Engineer: A phenylalanine on a target helix sits amid the site this 83-residue minibinder covers. The target is a TetR transcriptional regulator from Bacillota, with a Firmicutes-type C-terminal domain.

The target sequence is: MIWWSGHVWKTAKKALRDKKTYDTWQEGFAQIFEAVLENKPFIMNVYHSVRREKIESFLYKLTYQLIADVVEEKCSRDHLPETDKQFIADFYKYGFVGIMLDWIDRGMKEDYQKIVDLLAVTLHGNIANSIRNFEQVKEKM

The starting binder is: SNGGNSPDDQARRKRLKELLVFFKKNRPMFIRKAKETIDAIKKTKDKKEKKRLKRFLQIYVDFADLIGVMAADIKIELKRLDQ

Computed backbone of the complex, before any changes:
Amino acid sequence: MIWWSGHVWKTAKKALRDKKTYDTWQEGFAQIFEAVLENKPFIMNVYHSVRREKIESFLYKLTYQLIADVVEEKCSRDHLPETDKQFIADFYKYGFVGIMLDWIDRGMKEDYQKIVDLLAVTLHGNIANSIRNFEQVKEKM
Amino acid sequence: SNGGNSPDDQARRKRLKELLVFFKKNRPMFIRKAKETIDAIKKTKDKKEKKRLKRFLQIYVDFADLIGVMAADIKIELKRLDQ
Repeated sequence: MIWWSGHVWKTAKKALRDKKTYDTWQEGFAQIFEAVLENKPFIMNVYHSVRREKIESFLYKLTYQLIADVVEEKCSRDHLPETDKQFIADFYKYGFVGIMLDWIDRGMKEDYQKIVDLLAVTLHGNIANSIRNFEQVKEKM
Repeated sequence: SNGGNSPDDQARRKRLKELLVFFKKNRPMFIRKAKETIDAIKKTKDKKEKKRLKRFLQIYVDFADLIGVMAADIKIELKRLDQ
């Protein structure tokens, strides 16, 4: 039972129902890094415990939501099936989280903004291209 | 015959109880961070800063939920070891 679910949860739910409007996925991913670093003692304690998989699942959830929103935004004219959008977001989340887990494993010592910047260079245009590839396969069927 | 009597089960029970204590200490901190973030959102008029705060609010709420889930799972496992 969530004893604080009254006022705090209702207010949080209202704030979160407003459209999230990241300027870019880079900003959202950097915020996940920042939240992890800001709470380093908690994260490292669970990460080095028998409950490491819970931190991993948590990061996958946050990152999947971020990428799924990017995919939805980029599907401007034609609607892909939800299963296609989910597959694209699933694929990219493994790379994003893998890089973040390596950073955690090394003690969170590297400047995470450099990591986000390198990922942005690596993925420049790739999410949009993945969507176009799926759309092109649908047109030829 | 009882899985709760082995030395490995006794060590596992001790670790699980220690984790549960740790989670009980840390969950109120994330709840407090969420409340502080809600207050900051109310005071902020800049759209970019408000968006940033709403993302952190989501993260703090999700941390509190994670701790709740982990604590519930630990309690279930402790009951199994006590059988």

How do they meet?

Analyst: That phenylalanine, target F42, touches both binder helices, through F22, F23, N26 and F30 on the first and F63 and I67 on the second. All structures and effects on binding here are computed, not measured, and reflect how a prediction model judges the interface.

Engineer: The starting binder is our running best, and each design mutates whichever holds that place. I say R27E with F63W would impair recognition of the target. True?

Analyst: True, predicted recognition is impaired. Binder R27 has no stable contact, while F63 rests against target F42, I43 and F58. With both changed, the binder cannot be placed reliably, and neither mutation can be blamed alone.

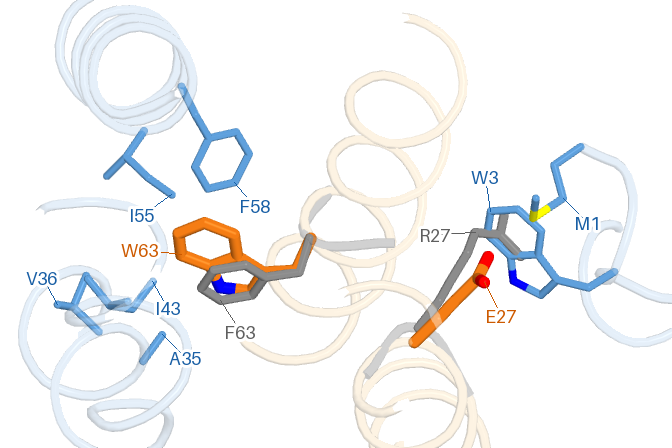
R27E and F63W near target W3, I43 and F58, with old side chains gray, new ones orange and target residues blue. Here and below, any dashes link polar atoms that lie close in one sampled model; some don't hold up in repeat predictions, and the text doesn't count them.

Engineer: In what direction, if any, would R27W with K33T move binding?

Analyst: Predicted binding stays about put. Binder W27 lies against target W3, W4 and W9 and hydrogen-bonds to the W3 backbone, while T33 drops the lysine's faint contact with target E38 and N39. Binder I31 loses target W4, and the added aromatic packing brings no net gain.

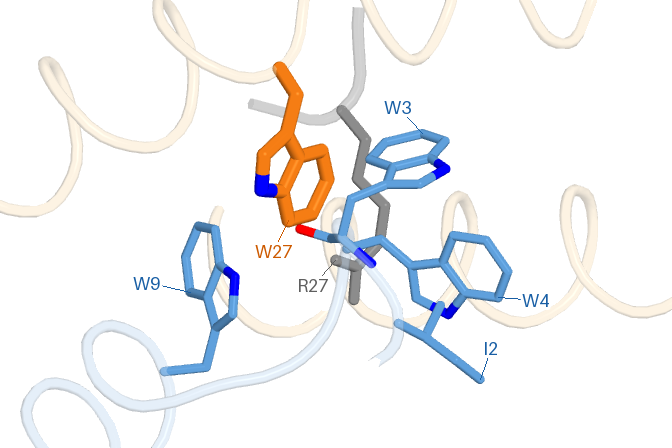
R27W with target I2, W3, W4 and W9.

Engineer: Will the target be bound less tightly after I31Y with K33L?

Analyst: Yes, less tightly, as modelled. Binder I31 originally meets target W4, and K33 grazes target E38 and N39. The new design's placement is too uncertain for contacts to explain the loss.

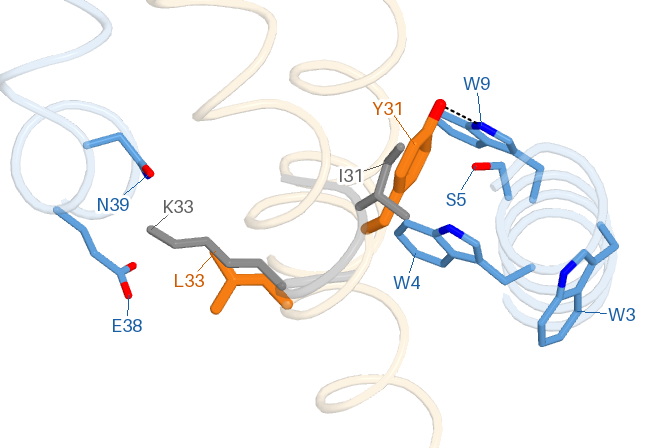
I31Y and K33L with target W4, W9, E38 and N39.

Engineer: V61I with F63H would impair recognition. True?

Analyst: True, and the predicted loss is large. Binder V61 touches target W9, and F63 sits among hydrophobic target side chains. No dependable arrangement emerges afterward. A smaller, more polar histidine may suit that patch poorly, though its effect is not isolated.

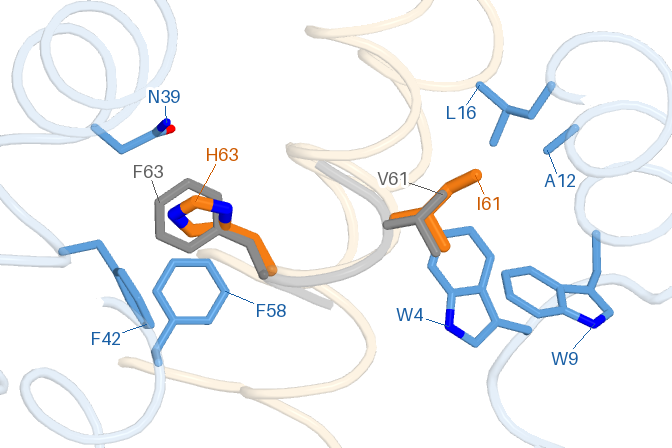
V61I and F63H with target W9, F42 and F58.

Engineer: Which way, if any, would F63R alone move binding?

Analyst: Downward, in the prediction. The phenylalanine's packing against target F42, I43 and F58 gives way to an uncertain pose. Burying arginine's charge among those residues is probably costly.

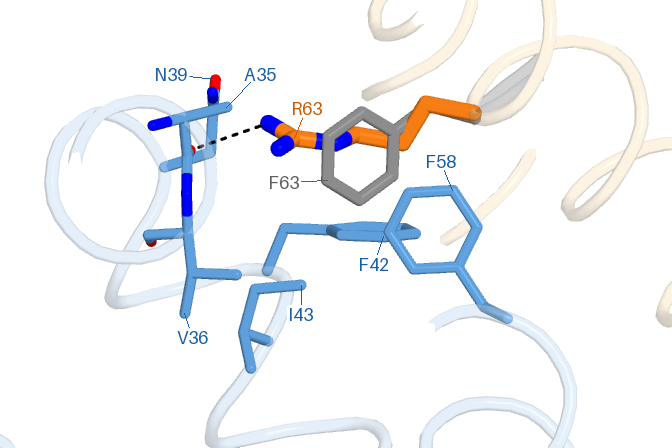
F63R with target A35, F42, I43 and F58.

Engineer: Will the hold be looser after L57F with Q58Y?

Analyst: No, it is predicted to be about equally tight. Binder position 57 trades target A12 for K13 and L16. Position 58 goes from touching target L16 to hydrogen-bonding with the backbone of L16 and R17. Lost packing on target T11 and L62 may offset this.

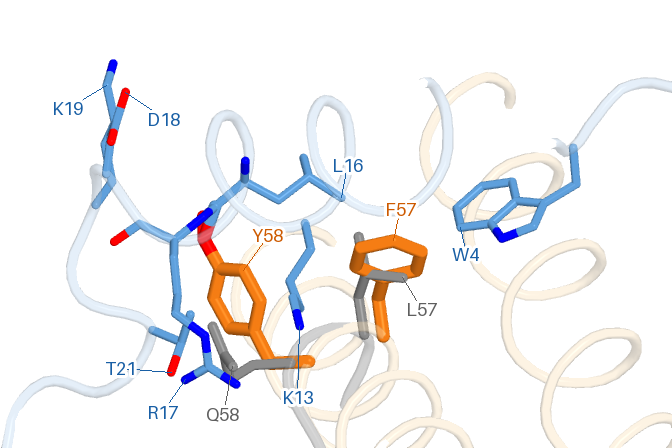
L57F and Q58Y with target K13, L16 and R17.

Engineer: I expect K35I with Q58M to impair recognition. True?

Analyst: Not true; modelled recognition stays roughly steady. Binder K35 touches target V8 and Q58 touches target L16, whereas neither replacement keeps a lasting partner. Those contacts seem to contribute little.

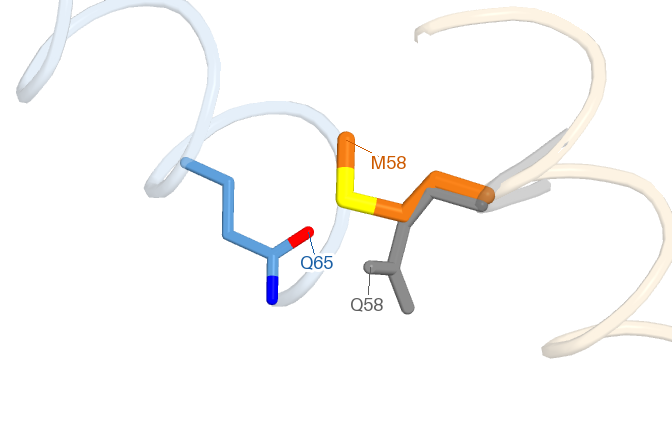
Q58M near target Q65, with the old binder overlaid on the new pose.

Engineer: Where would I31L with K35V take binding?

Analyst: Nowhere much, by the prediction. Binder position 31 moves from target W4 to S5 and W9, while position 35 moves from target V8 to W4. This stretch of the first helix apparently swaps partners at little cost or benefit.

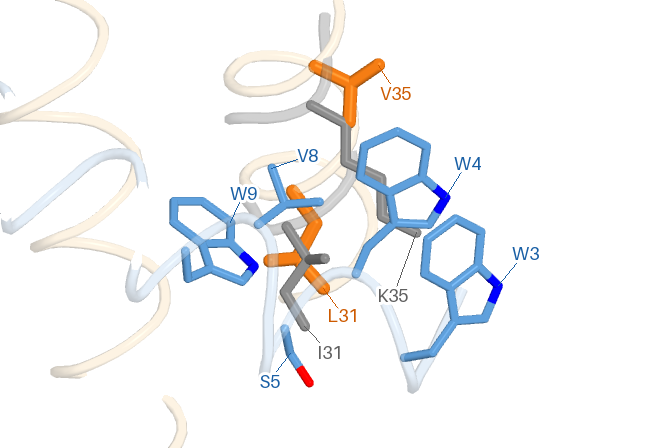
I31L and K35V with target W4, S5, V8 and W9.

Engineer: Will the target be bound less tightly after R52L with Q58N?

Analyst: No, computed binding is about as tight. Binder L52 keeps the hydrogen bond to target Q31, which uses the binder's backbone and so needs no arginine, and adds packing against target E27 and Q31. Binder N58 lets go of target L16, and the pose shifts, shedding contacts with target W4, T11 and Y22.

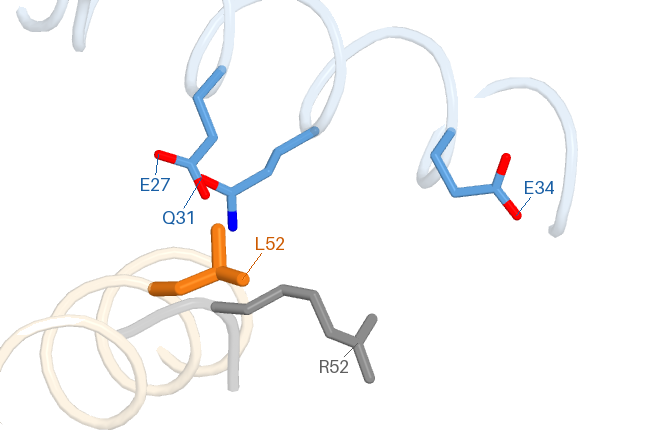
R52L with target E27, Q31 and E34.

Engineer: I31H would impair recognition. Is that so?

Analyst: No; predicted recognition holds about steady. The histidine keeps isoleucine's contact with target W4 and adds V8, so this position seems not to need an aliphatic side chain. The starting binder remains the running best.

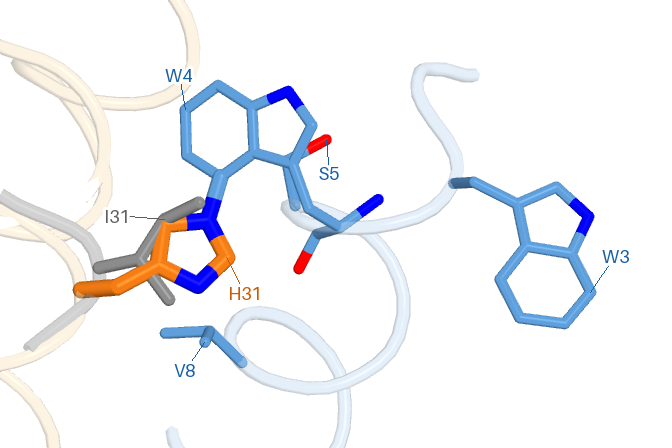
I31H with target W4 and V8.

Engineer: In what direction, if any, would F22Q with F56L move binding?

Analyst: Upward, as predicted, and both mutations enter the running best. Binder F22 lies against target F42 and N45, but Q22 only brushes N45. Binder F56 lies against target E34 and A35, but L56 only skims Q31. Elsewhere, binder R55 gains target G28 and M70 gains target F42. Removing bulky rings may let neighbours settle, though the contacts do not clearly explain the gain.

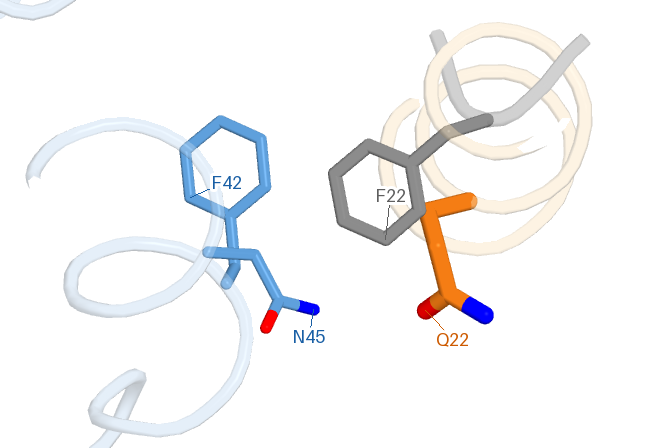
F22Q with target F42 and N45.

Engineer: On that background, will F63W alone loosen binding?

Analyst: Yes, predicted binding is far looser. Binder F63 now contacts target A35, F42, I43 and F58. Tryptophan keeps the last two and reaches target V36, but loses A35 and F42. The binder shifts and its N26 also leaves target F42, suggesting that the double ring is too large here.

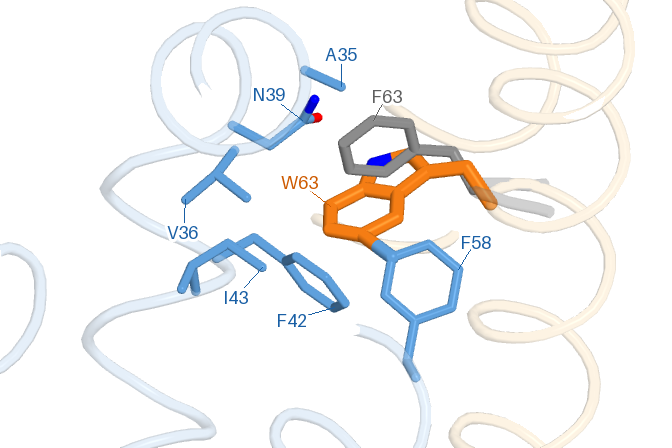
F63W with target V36, F42, I43 and F58, the old binder overlaid on the new pose.

Engineer: D62I with L66I would impair recognition. True?

Analyst: Not true; predicted recognition improves greatly, making this the running best. Binder position 62 keeps target F58 but gives up L62 and a salt bridge to K61. Position 66 keeps target K54 and exchanges F58 for F42 and V46. The pose shifts, bringing binder L19 and F23 onto target N45. Isoleucine branches close to the backbone and may fit this largely hydrophobic face better, but the credit belongs to the pair.

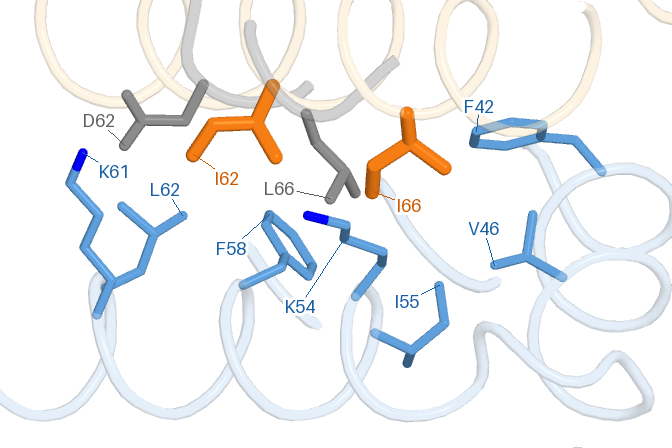
D62I and L66I with target F42, V46, K54, F58 and K61.

Engineer: Which way, if any, would R52E with I59E move binding?

Analyst: Steeply downward, in the model. Binder R52 bonds through its backbone to target Q31, and I59 nestles against target A35, F58 and L62. The mutant has no trustworthy placement. A carboxylate in that nonpolar patch is a plausible cause, although the charge reversal at 52 may contribute.

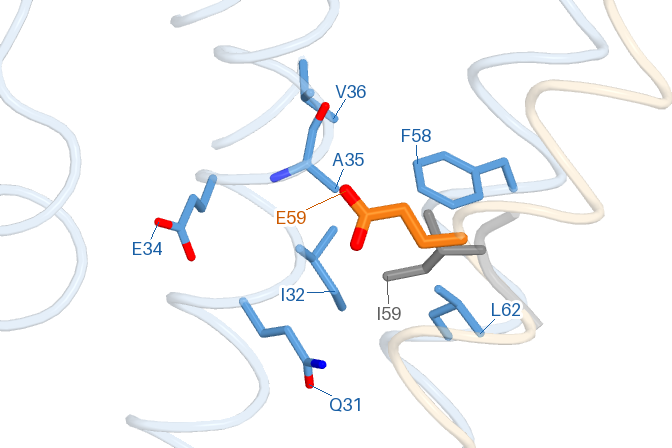
I59E near target A35, F58 and L62, with the variant overlaid on the earlier design's pose.

Engineer: Will the target be held less tightly after L56Y with I59W?

Analyst: Yes, much less tightly, as computed. Binder Y56, like the leucine, hardly reaches the target. W59 keeps isoleucine's partners and adds target V36 and L59, but the pose moves: binder F30 loses target N39, and R52 loses its bond to target Q31. Extra local packing may come at the expense of the overall fit.

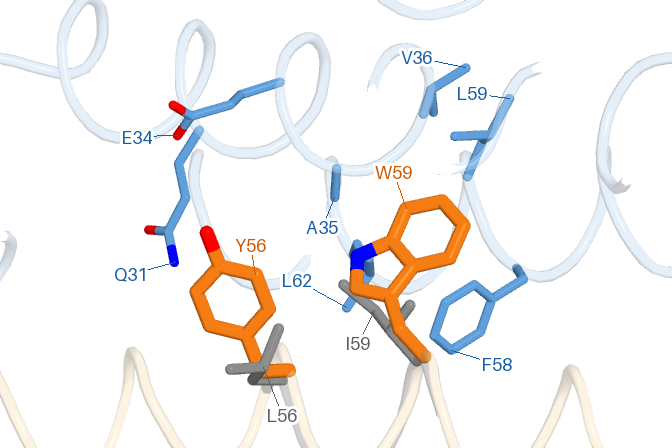
L56Y and I59W with target Q31, A35, V36 and F58, the old binder overlaid on the new pose.

Engineer: Suppose I claim R55K with I62L would impair recognition. True?

Analyst: True, according to the prediction. Binder R55 hydrogen-bonds to target Q31 and touches target L66; lysine instead leans on target Q31 and bonds to Q65. Leucine at binder position 62 keeps target F58 and adds target L62. Binder Q22 loses a hydrogen bond it now makes to target N45, so even conservative swaps seem able to disturb distant contacts.

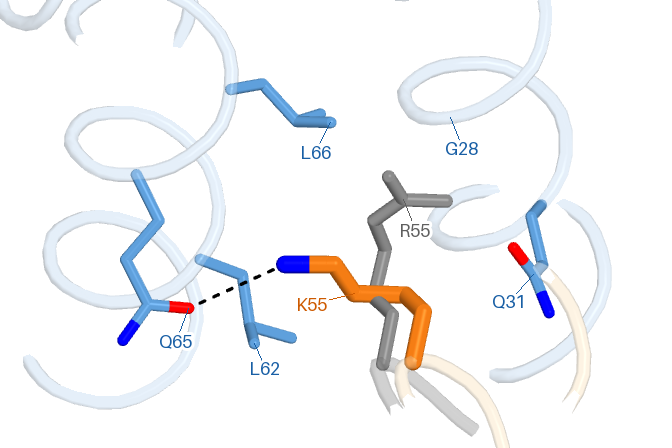
R55K with target Q31, Q65 and L66.

Engineer: In what direction would R52E with F63L move binding, if at all?

Analyst: Downward, as modelled. Binder E52 keeps the backbone bond and touches target K13, but sits near the like charge of target E27. Binder L63 retains target F42 and F58 while losing A35, N39 and I43. Repulsion, an underfilled pocket or both could be responsible.

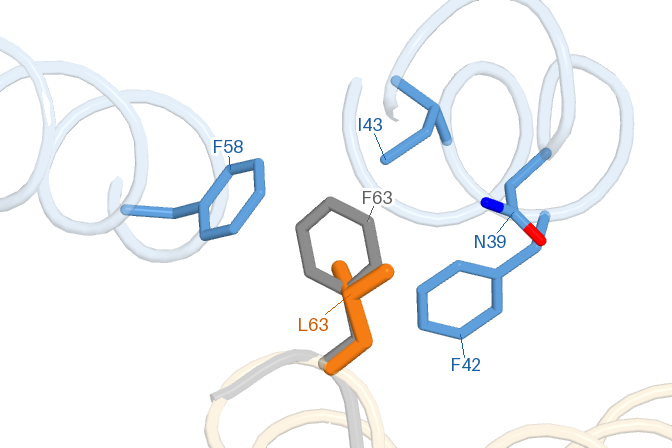
F63L with target N39, F42, I43 and F58, the old binder overlaid on the new pose.

Engineer: Will binding be less tight after M29F with I66L?

Analyst: Yes, it is predicted to be far less tight. Either residue at binder position 29 merely grazes target N39. Leucine at 66 returns from target F42 and V46 to F58, the pose shifts, and binder Q22, F23 and F30 each lose a contact. This points to I66 as important, without isolating it.

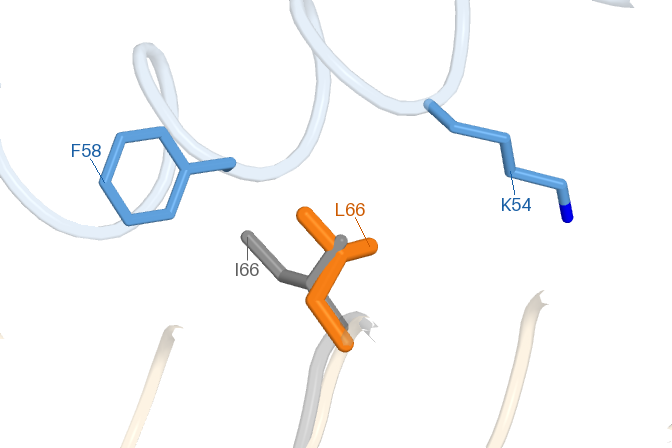
I66L with target K54 and F58, the old binder overlaid on the new pose.

Engineer: I67A would impair recognition. True?

Analyst: Not true; predicted recognition improves, and the mutation is carried forward. Alanine still touches target F42, as isoleucine does. Binder N26 regains target F42 and R55 regains packing on target Q31, while V69 loses target K54. The smaller side chain may leave both helices room to settle around the target's ring.

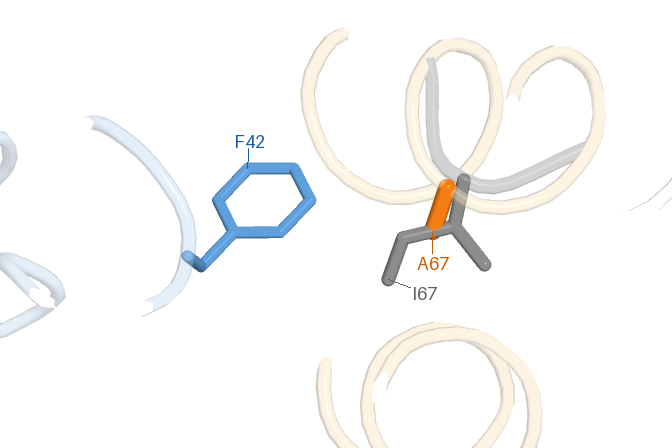
I67A with target F42.

Engineer: Which design is best overall?

Analyst: The one carrying F22Q, F56L, D62I, L66I and I67A. Its interface is modelled with confidence, and its predicted binding is far better than the starting binder's.

Its sequence is: SNGGNSPDDQARRKRLKELLVQFKKNRPMFIRKAKETIDAIKKTKDKKEKKRLKRLLQIYVIFADIAGVMAADIKIELKRLDQ

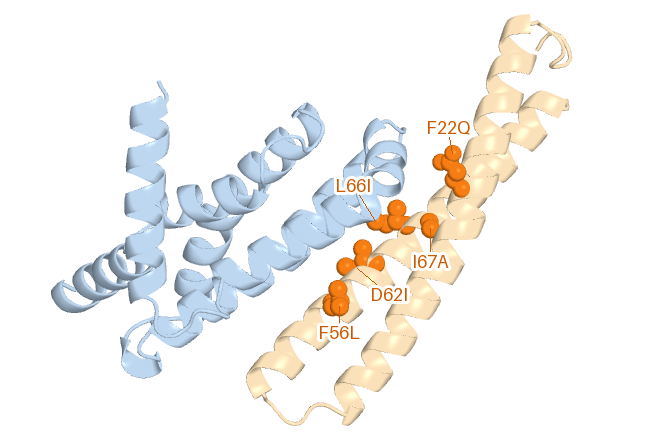
The whole final complex, with the target pale blue, the binder pale orange and side chains that differ from the start as orange spheres.

Engineer: What does this target want from a binder?

Analyst: The predictions favor a closely sized hydrophobic face over target F42, V46 and F58. On the binder's second helix, that means phenylalanine at 63, isoleucines at 59, 62 and 66, and a small alanine at 67, though the evidence for the isoleucines comes from paired mutations. Binder F23, N26 and F30 meet target F42 from the first helix, and glutamine at 22 with leucine at 56 is preferred to two phenylalanines.

Polar contacts line the rim. Binder Q22, R55 and Q58 hydrogen-bond to target N45, Q31 and Q65, and binder K48, K51 and D73 form salt bridges with target E27, D69 and R51, respectively, although no design tests those bridges.

The predictions argue against charge or tryptophan at binder positions 59 and 63, and against leucine at 66. Added contacts with the target's N-terminal stretch bring no expected gain in binding.